The target is the HicB-like antitoxin of toxin-antitoxin system domain-containing protein from the Patescibacteria group.

Target sequence: MKTNTNYTFRIIIEPDEGGAFHGYVPALSGCHTFGPTIEETRKNLKDAISIYVSSLVADGECVPQDKSFESFETVTKKELEAVYA

Starting minibinder sequence: SIEHEELSLEEFVDLMVDGVENGIELPIKSVFFRVTPKGEIRVIVVKGKPISLASQRRFLEIVLERLKRIAKEHPQLKEEVKESIKKIEEFLAQ

Predicted complex (target, then binder):
């Protein structure tokens, strides 16, 4: 059995020239796409990931996994003000 | 049912450069390539709605930088990527 679990990847979508967006997958070298919106770029990137992983599996290669934990933290103006109270 | 096709590196570069030069939006929404453990370059295009010509040109810039890294990191592939690097550089210099 070549696939038996879900594969999860961190993705990056960033603004590019001309109002387009560039999407890529740090764990999958060479996996890039573009789109006119973030939503379309994410959709294109998901399809690219699927084919990239299928290509790895077909070649008998290990599928890289992004094992990092990443999150976003917000510090509010009120929280900053509380530091000096 | 994600439609896709494997191309040689040369075929991919010719297709993309010719497309941008002639103002042709190819029905390709994503392209990726990788170096396999056996030292082969695999190039796969994902079919779908075209990306803009501006994005196709931008993607060629990304491909160029990646090919230069491949030549440096995989010296055995240097001759294989040489003509593709040259073609993209000549196109972008216009």
């Amino acid at each position: 059995m070549k696939t038996n679990t879900n594969y999860t990847f961190r993705i990056i979508i960033e603004p590019d020239e001309g109002g387009a967006f560039h999407g890529y997958v740090p764990a999958l070298s060479g996996c890039h796409t573009f789109g006119p919106t973030i939503e379309e770029t994410r959709k294109n990137l998901k399809d690219a990931i699927s084919i990239y992983v299928s290509s790895l599996v077909a070649d008998g290669e290990c599928v890289p996994q992004d094992k990092s934990f990443e999150s976003f933290e917000t510090v509010t103006k009120k929280e900053l003000e509380a530091v000096y109270a | 049912s994600i439609e896709h096709e494997e191309l040689s590196l040369e075929e991919f570069v010719d297709l993309m450069v010719d497309g941008v030069e002639n103002g042709i939006e190819l029905p390709i929404k994503s392209v990726f390539f990788r170096v396999t453990p056996k030292g082969e370059i695999r190039v796969i295009v994902v079919k779908g709605k075209p990306i803009s010509l501006a994005s196709q040109r931008r993607f060629l810039e990304i491909v160029l930088e990646r090919l230069k890294r491949i030549a440096k990191e995989h010296p055995q592939l240097k001759e294989e990527v040489k003509e593709s690097i040259k073609k993209i550089e000549e196109f972008l210099a216009q």

All structures and binding effects here are computed predictions that only experiments could confirm.

Hypothetically, would changing binder Arg34 to Phe and Ser55 to Tyr make binding worse or better? Worse, by prediction. Arg34, on the binder's second strand, forms salt bridges with target Asp59 and Glu61, hydrogen-bonds to target Ser55 and lies against target Tyr52 and Leu56. The binder's own Ser55, on its second helix, touches target Phe34. The mutant cannot be placed reliably on the target, so its contacts are unknown. Losing the charge or crowding the helix could each be responsible, and the starting design remains the current lead.

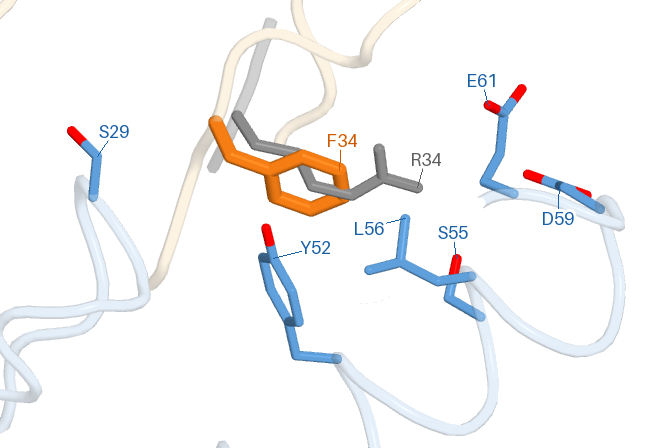
Arg34 to Phe, with the old side chain in gray, the new one in orange, and target residues including Tyr52, Asp59 and Glu61 in blue. The close-ups each come from a single predicted structure, whose polar contacts are dashed; the text follows the consensus of the predictions, so the two can differ.

How does Lys29 to Arg look for binding? Unremarkable, with predicted binding about the same. In this binder loop, either residue forms a salt bridge with target Asp47, rests against Asn44 and makes a backbone hydrogen bond to Thr33. Arginine adds a hydrogen bond to target Asn44, but it largely repeats what lysine does, and the mutation is not kept.

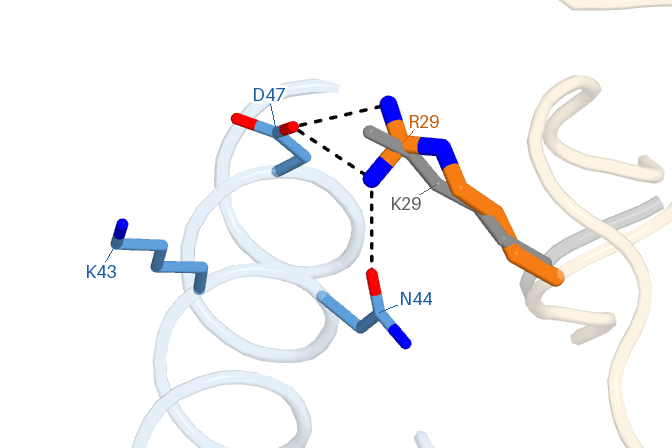
Lys29 to Arg, with target Lys43, Asn44 and Asp47.

Would the Arg34 to Ile mutant be a stronger or a weaker candidate for binding? Weaker, the prediction suggests, so the binder keeps Arg34. No dependable bound arrangement emerges, and this time the mutation stands alone. Isoleucine suits a strand, but it probably lacks the reach and charge needed to engage target Ser55, Asp59 and Glu61.

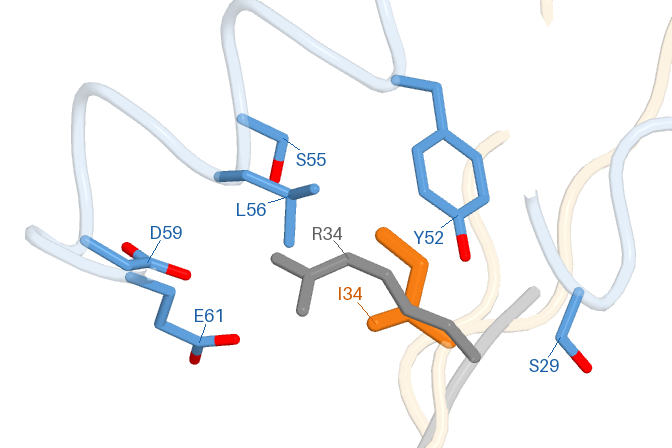
Arg34 to Ile, with target Tyr52, Ser55, Leu56, Asp59 and Glu61.

Is Arg66 to Asn likely to hurt the interaction? No, it is expected to stay about the same. Arg66, on the binder's second helix, hydrogen-bonds to target Ser29, whereas the shorter asparagine only grazes target Gly30 and His32. Binder Arg69 takes over the bond to Ser29, and binder Val31 gains a backbone bond with target His32, which may offset the loss. The current lead is unchanged.

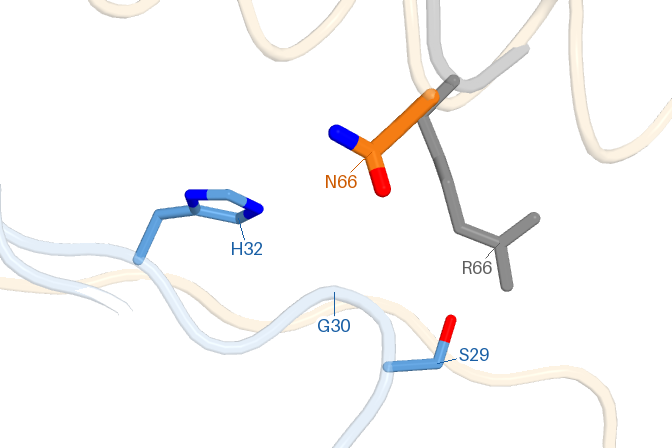
Arg66 to Asn, with target Ser29, Gly30 and His32.

Compared with the current lead, does the Lys29 to Asn mutant have improved binding? No, modelled binding is on a par, and lysine stays. The binder loop gives up its salt bridge with target Asp47, keeps its contacts with Thr33 and Asn44, and gains a backbone hydrogen bond with target Phe34. This suggests that a positive charge is dispensable here.

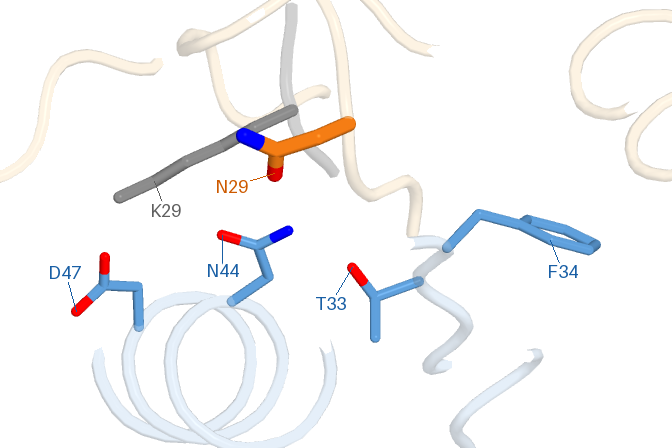
Lys29 to Asn, with target Thr33, Phe34, Asn44 and Asp47.

Would Ile44 to Met make this binder worse or better at binding? Neither, according to the prediction. From the binder's third strand, both the branched isoleucine and the more flexible methionine lean on target Ile51. Either nonpolar side chain seems adequate for that contact, and Ile44 is retained.

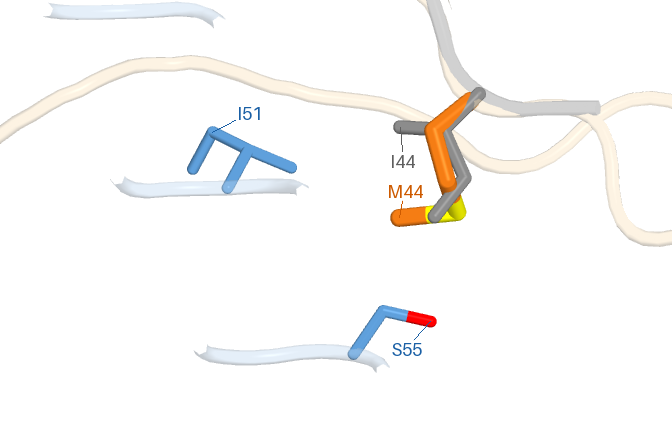
Ile44 to Met, with target Ile51 and Ser55.

How does Phe32 to Ile look for binding? Very promising: predicted binding improves greatly. Phe32, on the binder's second strand, sits against Ile51 and Tyr52 of the target's helix. Isoleucine keeps those contacts and also meets target Ala48. Elsewhere, binder Ser30 and Phe59 gain contact with target Thr33, and binder Val31 pairs its backbone with target His32.

A smaller, beta-branched side chain favors strand geometry and may let the binder settle more snugly against the helix. The Ser30 and Val31 contacts also appear with Lys29 to Asn, so they are unlikely to explain the gain alone. This mutant becomes the current lead.

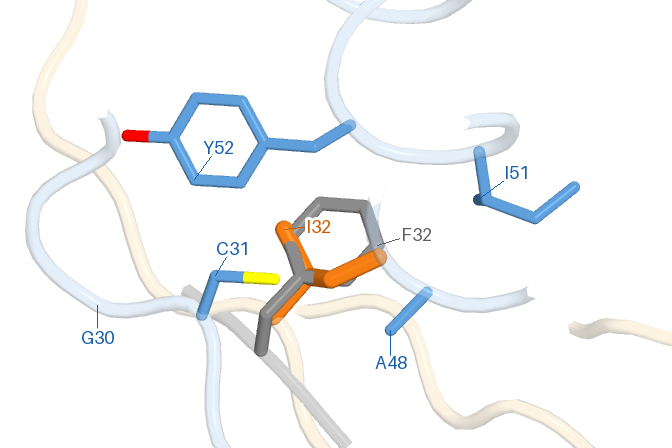
Phe32 to Ile, with target Ala48, Ile51 and Tyr52.

Would the Ile62 to Leu mutant be a stronger or a weaker candidate? Neither; its computed binding seems equivalent. On the binder's second helix, both isomers nestle against the rings of target His22, His32 and Phe34. This surface apparently accepts either branching pattern, and Ile62 stays.

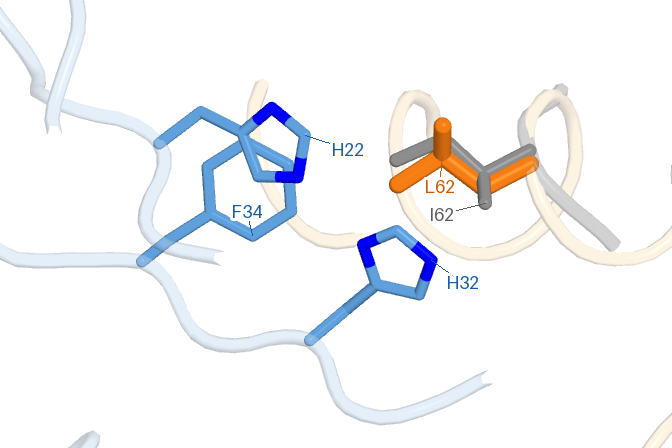
Ile62 to Leu, with target His22, His32 and Phe34.

Is Pro37 to Lys likely to hurt the interaction? No, it is predicted to help. Proline in this binder loop touches target Glu61, and lysine keeps that contact while adding a hydrogen bond from its backbone. Proline has no amide hydrogen to donate, so the benefit may owe more to the backbone than to the new charge. Although binder Arg34 loses its bond to the backbone of target Ser55, Lys37 joins Ile32 in the current lead.

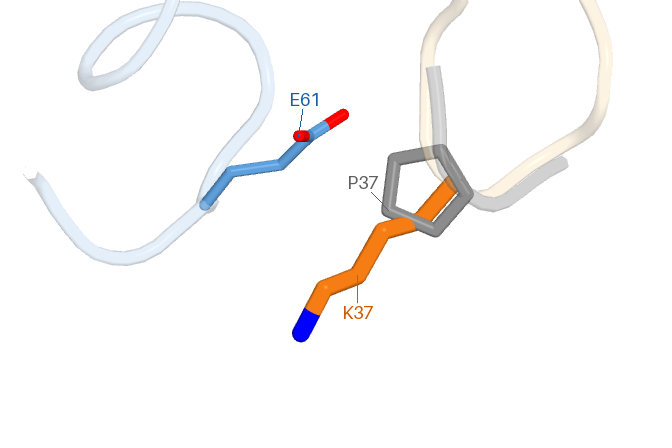
Pro37 to Lys, with target Glu61.

Against the current lead, does the mutant combining Lys29 to Pro and Phe33 to Val have improved binding? Yes, modelled binding improves. In the binder loop, proline preserves the backbone hydrogen bonds with target Thr33 and Phe34 and the contact with Asn44, but drops the salt bridge with Asp47. On the second strand, valine makes the same backbone bond with target Gly30 as phenylalanine. Binder Ile32 loses touch with target Ala48, and binder Arg66 trades its hydrogen bond to target Ser29 for contact with Gly30.

These contacts do not explain the gain. Proline may stiffen the loop and valine may steady the strand, but neither is tested alone. Both are carried forward.

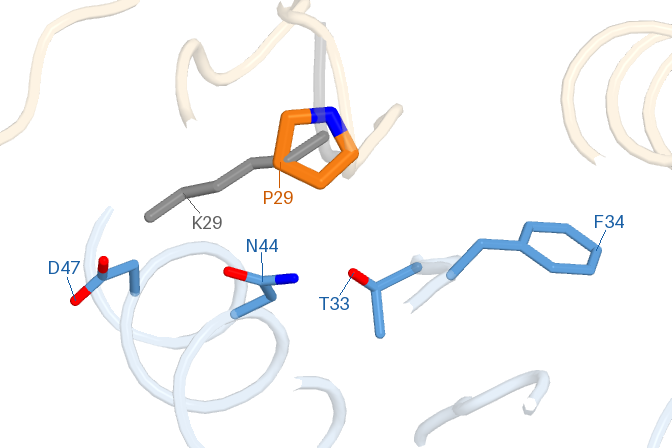
Lys29 to Pro, with target Thr33, Phe34, Asn44 and Asp47.

How does Lys49 to Tyr look for binding? Unremarkable, with little predicted change. This binder loop residue only brushes target Glu40, whether it is charged or aromatic. The ring seems to find little surface to cover, and it is not adopted.

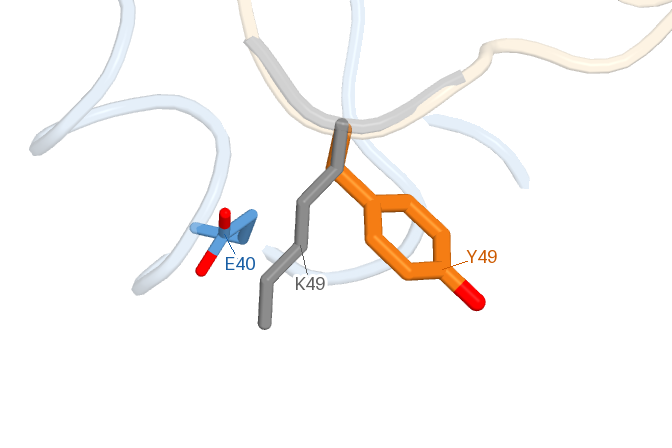
Lys49 to Tyr, with target Glu40.

Would changing binder Ser55 to Leu give a stronger or a weaker candidate? Neither; the two seem equivalent in the model. Leucine extends from the second helix to target Ala20 as well as Phe34. However, binder Ile51 loses contact with target Phe34, and binder Glu61 comes near the similarly charged target Glu17. The gains and losses may cancel, and serine remains.

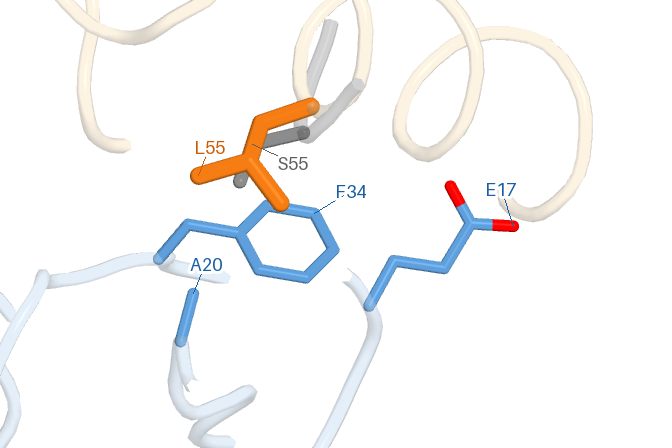
Binder Ser55 to Leu, with target Glu17, Ala20 and Phe34.

Is Lys49 to Arg likely to hurt the interaction? No, predicted binding holds about level. Arginine turns the binder loop's glancing contact with target Glu40 into a salt bridge. Charge pairs at the edge of an interface compete with water, which may be why this one adds so little. The current lead keeps lysine.

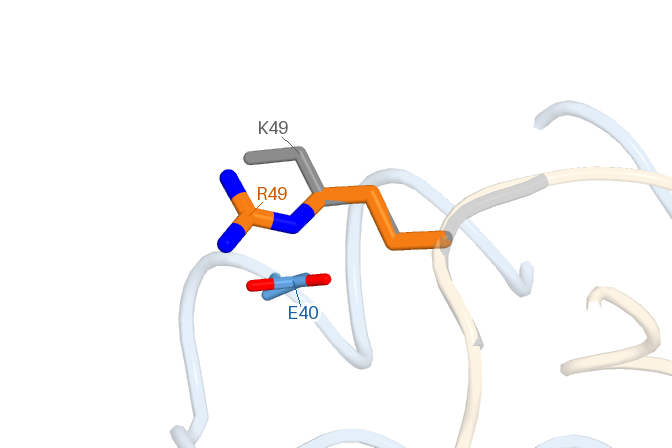
Lys49 to Arg, with target Glu40.

Does the Lys37 to His mutant bind better than the current lead? No, computed binding is comparable, so Lys37 stays. Histidine in this binder loop keeps both the contact and the backbone hydrogen bond with target Glu61, while binder Arg34 regains its bond to the backbone of target Ser55. That such different side chains perform alike supports the idea that the backbone amide is what counts here.

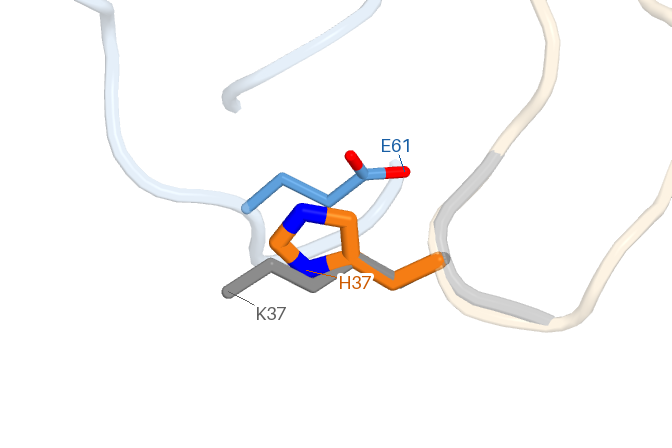
Lys37 to His, with target Glu61.

Would Arg34 to Leu together with Thr36 to Gln improve on the current lead? No, predicted binding declines, and neither mutation is kept. Both sit on the binder's second strand. Leucine still touches target Tyr52 but loses Ser55, Leu56 and the salt bridges with Asp59 and Glu61. Where threonine hardly reaches those acidic residues, glutamine hydrogen-bonds to Asp59 and lies against Glu61. Binder Arg42 also gains a hydrogen bond to target Ser55, yet these additions appear insufficient. The two mutations are not separated here, though the result for Arg34 to Ile makes the missing arginine a plausible cause.

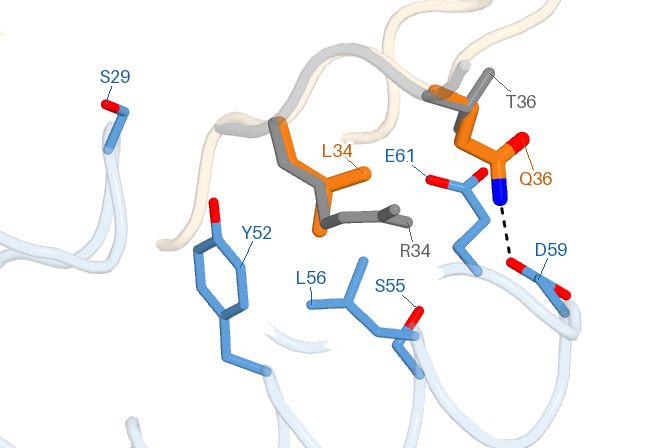
Arg34 to Leu and Thr36 to Gln, with target Tyr52, Ser55, Leu56, Asp59 and Glu61.

Hypothetically, would His4 to Met make binding worse or better? Neither, as modelled. On the binder's first strand, both residues rest on target Ile51. The more hydrophobic methionine finds no new partner, and histidine is retained.

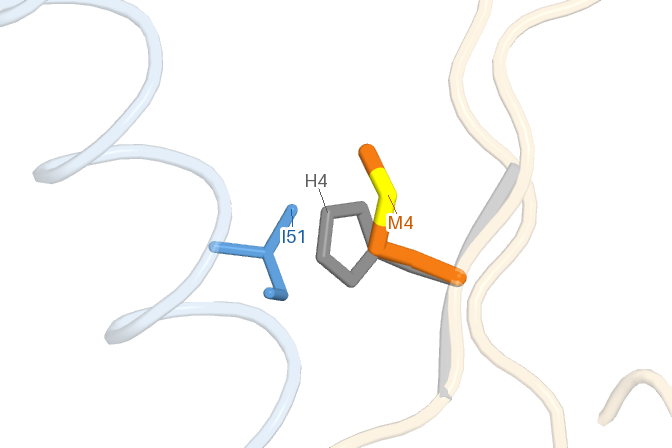
His4 to Met, with target Ile51.

The best design overall carries Lys29 to Pro, Phe32 to Ile, Phe33 to Val and Pro37 to Lys. It is predicted to bind far better than the starting design, and its interface is modelled with confidence.

Final sequence: SIEHEELSLEEFVDLMVDGVENGIELPIPSVIVRVTKKGEIRVIVVKGKPISLASQRRFLEIVLERLKRIAKEHPQLKEEVKESIKKIEEFLAQ

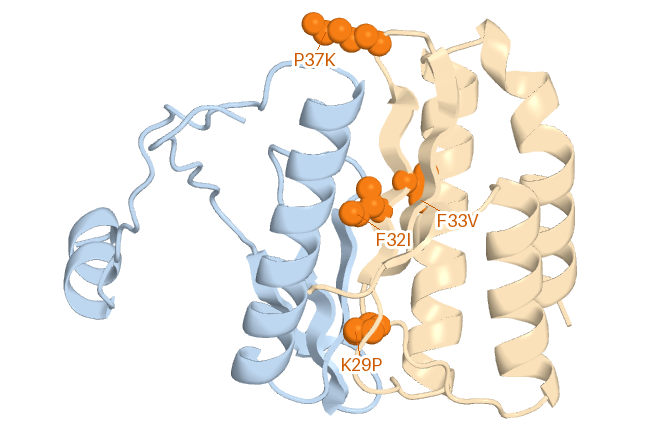
The whole final complex, with the target in pale blue, the binder in pale orange and the side chains that differ from the start as orange spheres.

The predictions favor a binder whose residues 29 to 33 pair their backbone with target Gly30, His32 and Phe34. Within that stretch, the clearest preference is for compact, branched isoleucine over phenylalanine at position 32, facing target Ile51 and Tyr52. Binder Pro29 and Val33 are favored as a pair. Binder position 34 does best with arginine, which is long enough to lie along the target's helix and charged to meet Asp59 and Glu61. At binder position 37, lysine or histidine can offer a backbone hydrogen bond to target Glu61.

Around this core, binder positions 4, 44 and 46 cover target Ile51, while positions 55, 58, 59 and 62 cover target Phe34. The methionine and leucine replacements tried there are tolerated without predicted gain, as is an added salt bridge from binder position 49. The predictions argue against a bulky ring at binder position 32, proline at 37, and exchanging Arg34 for a hydrophobic residue.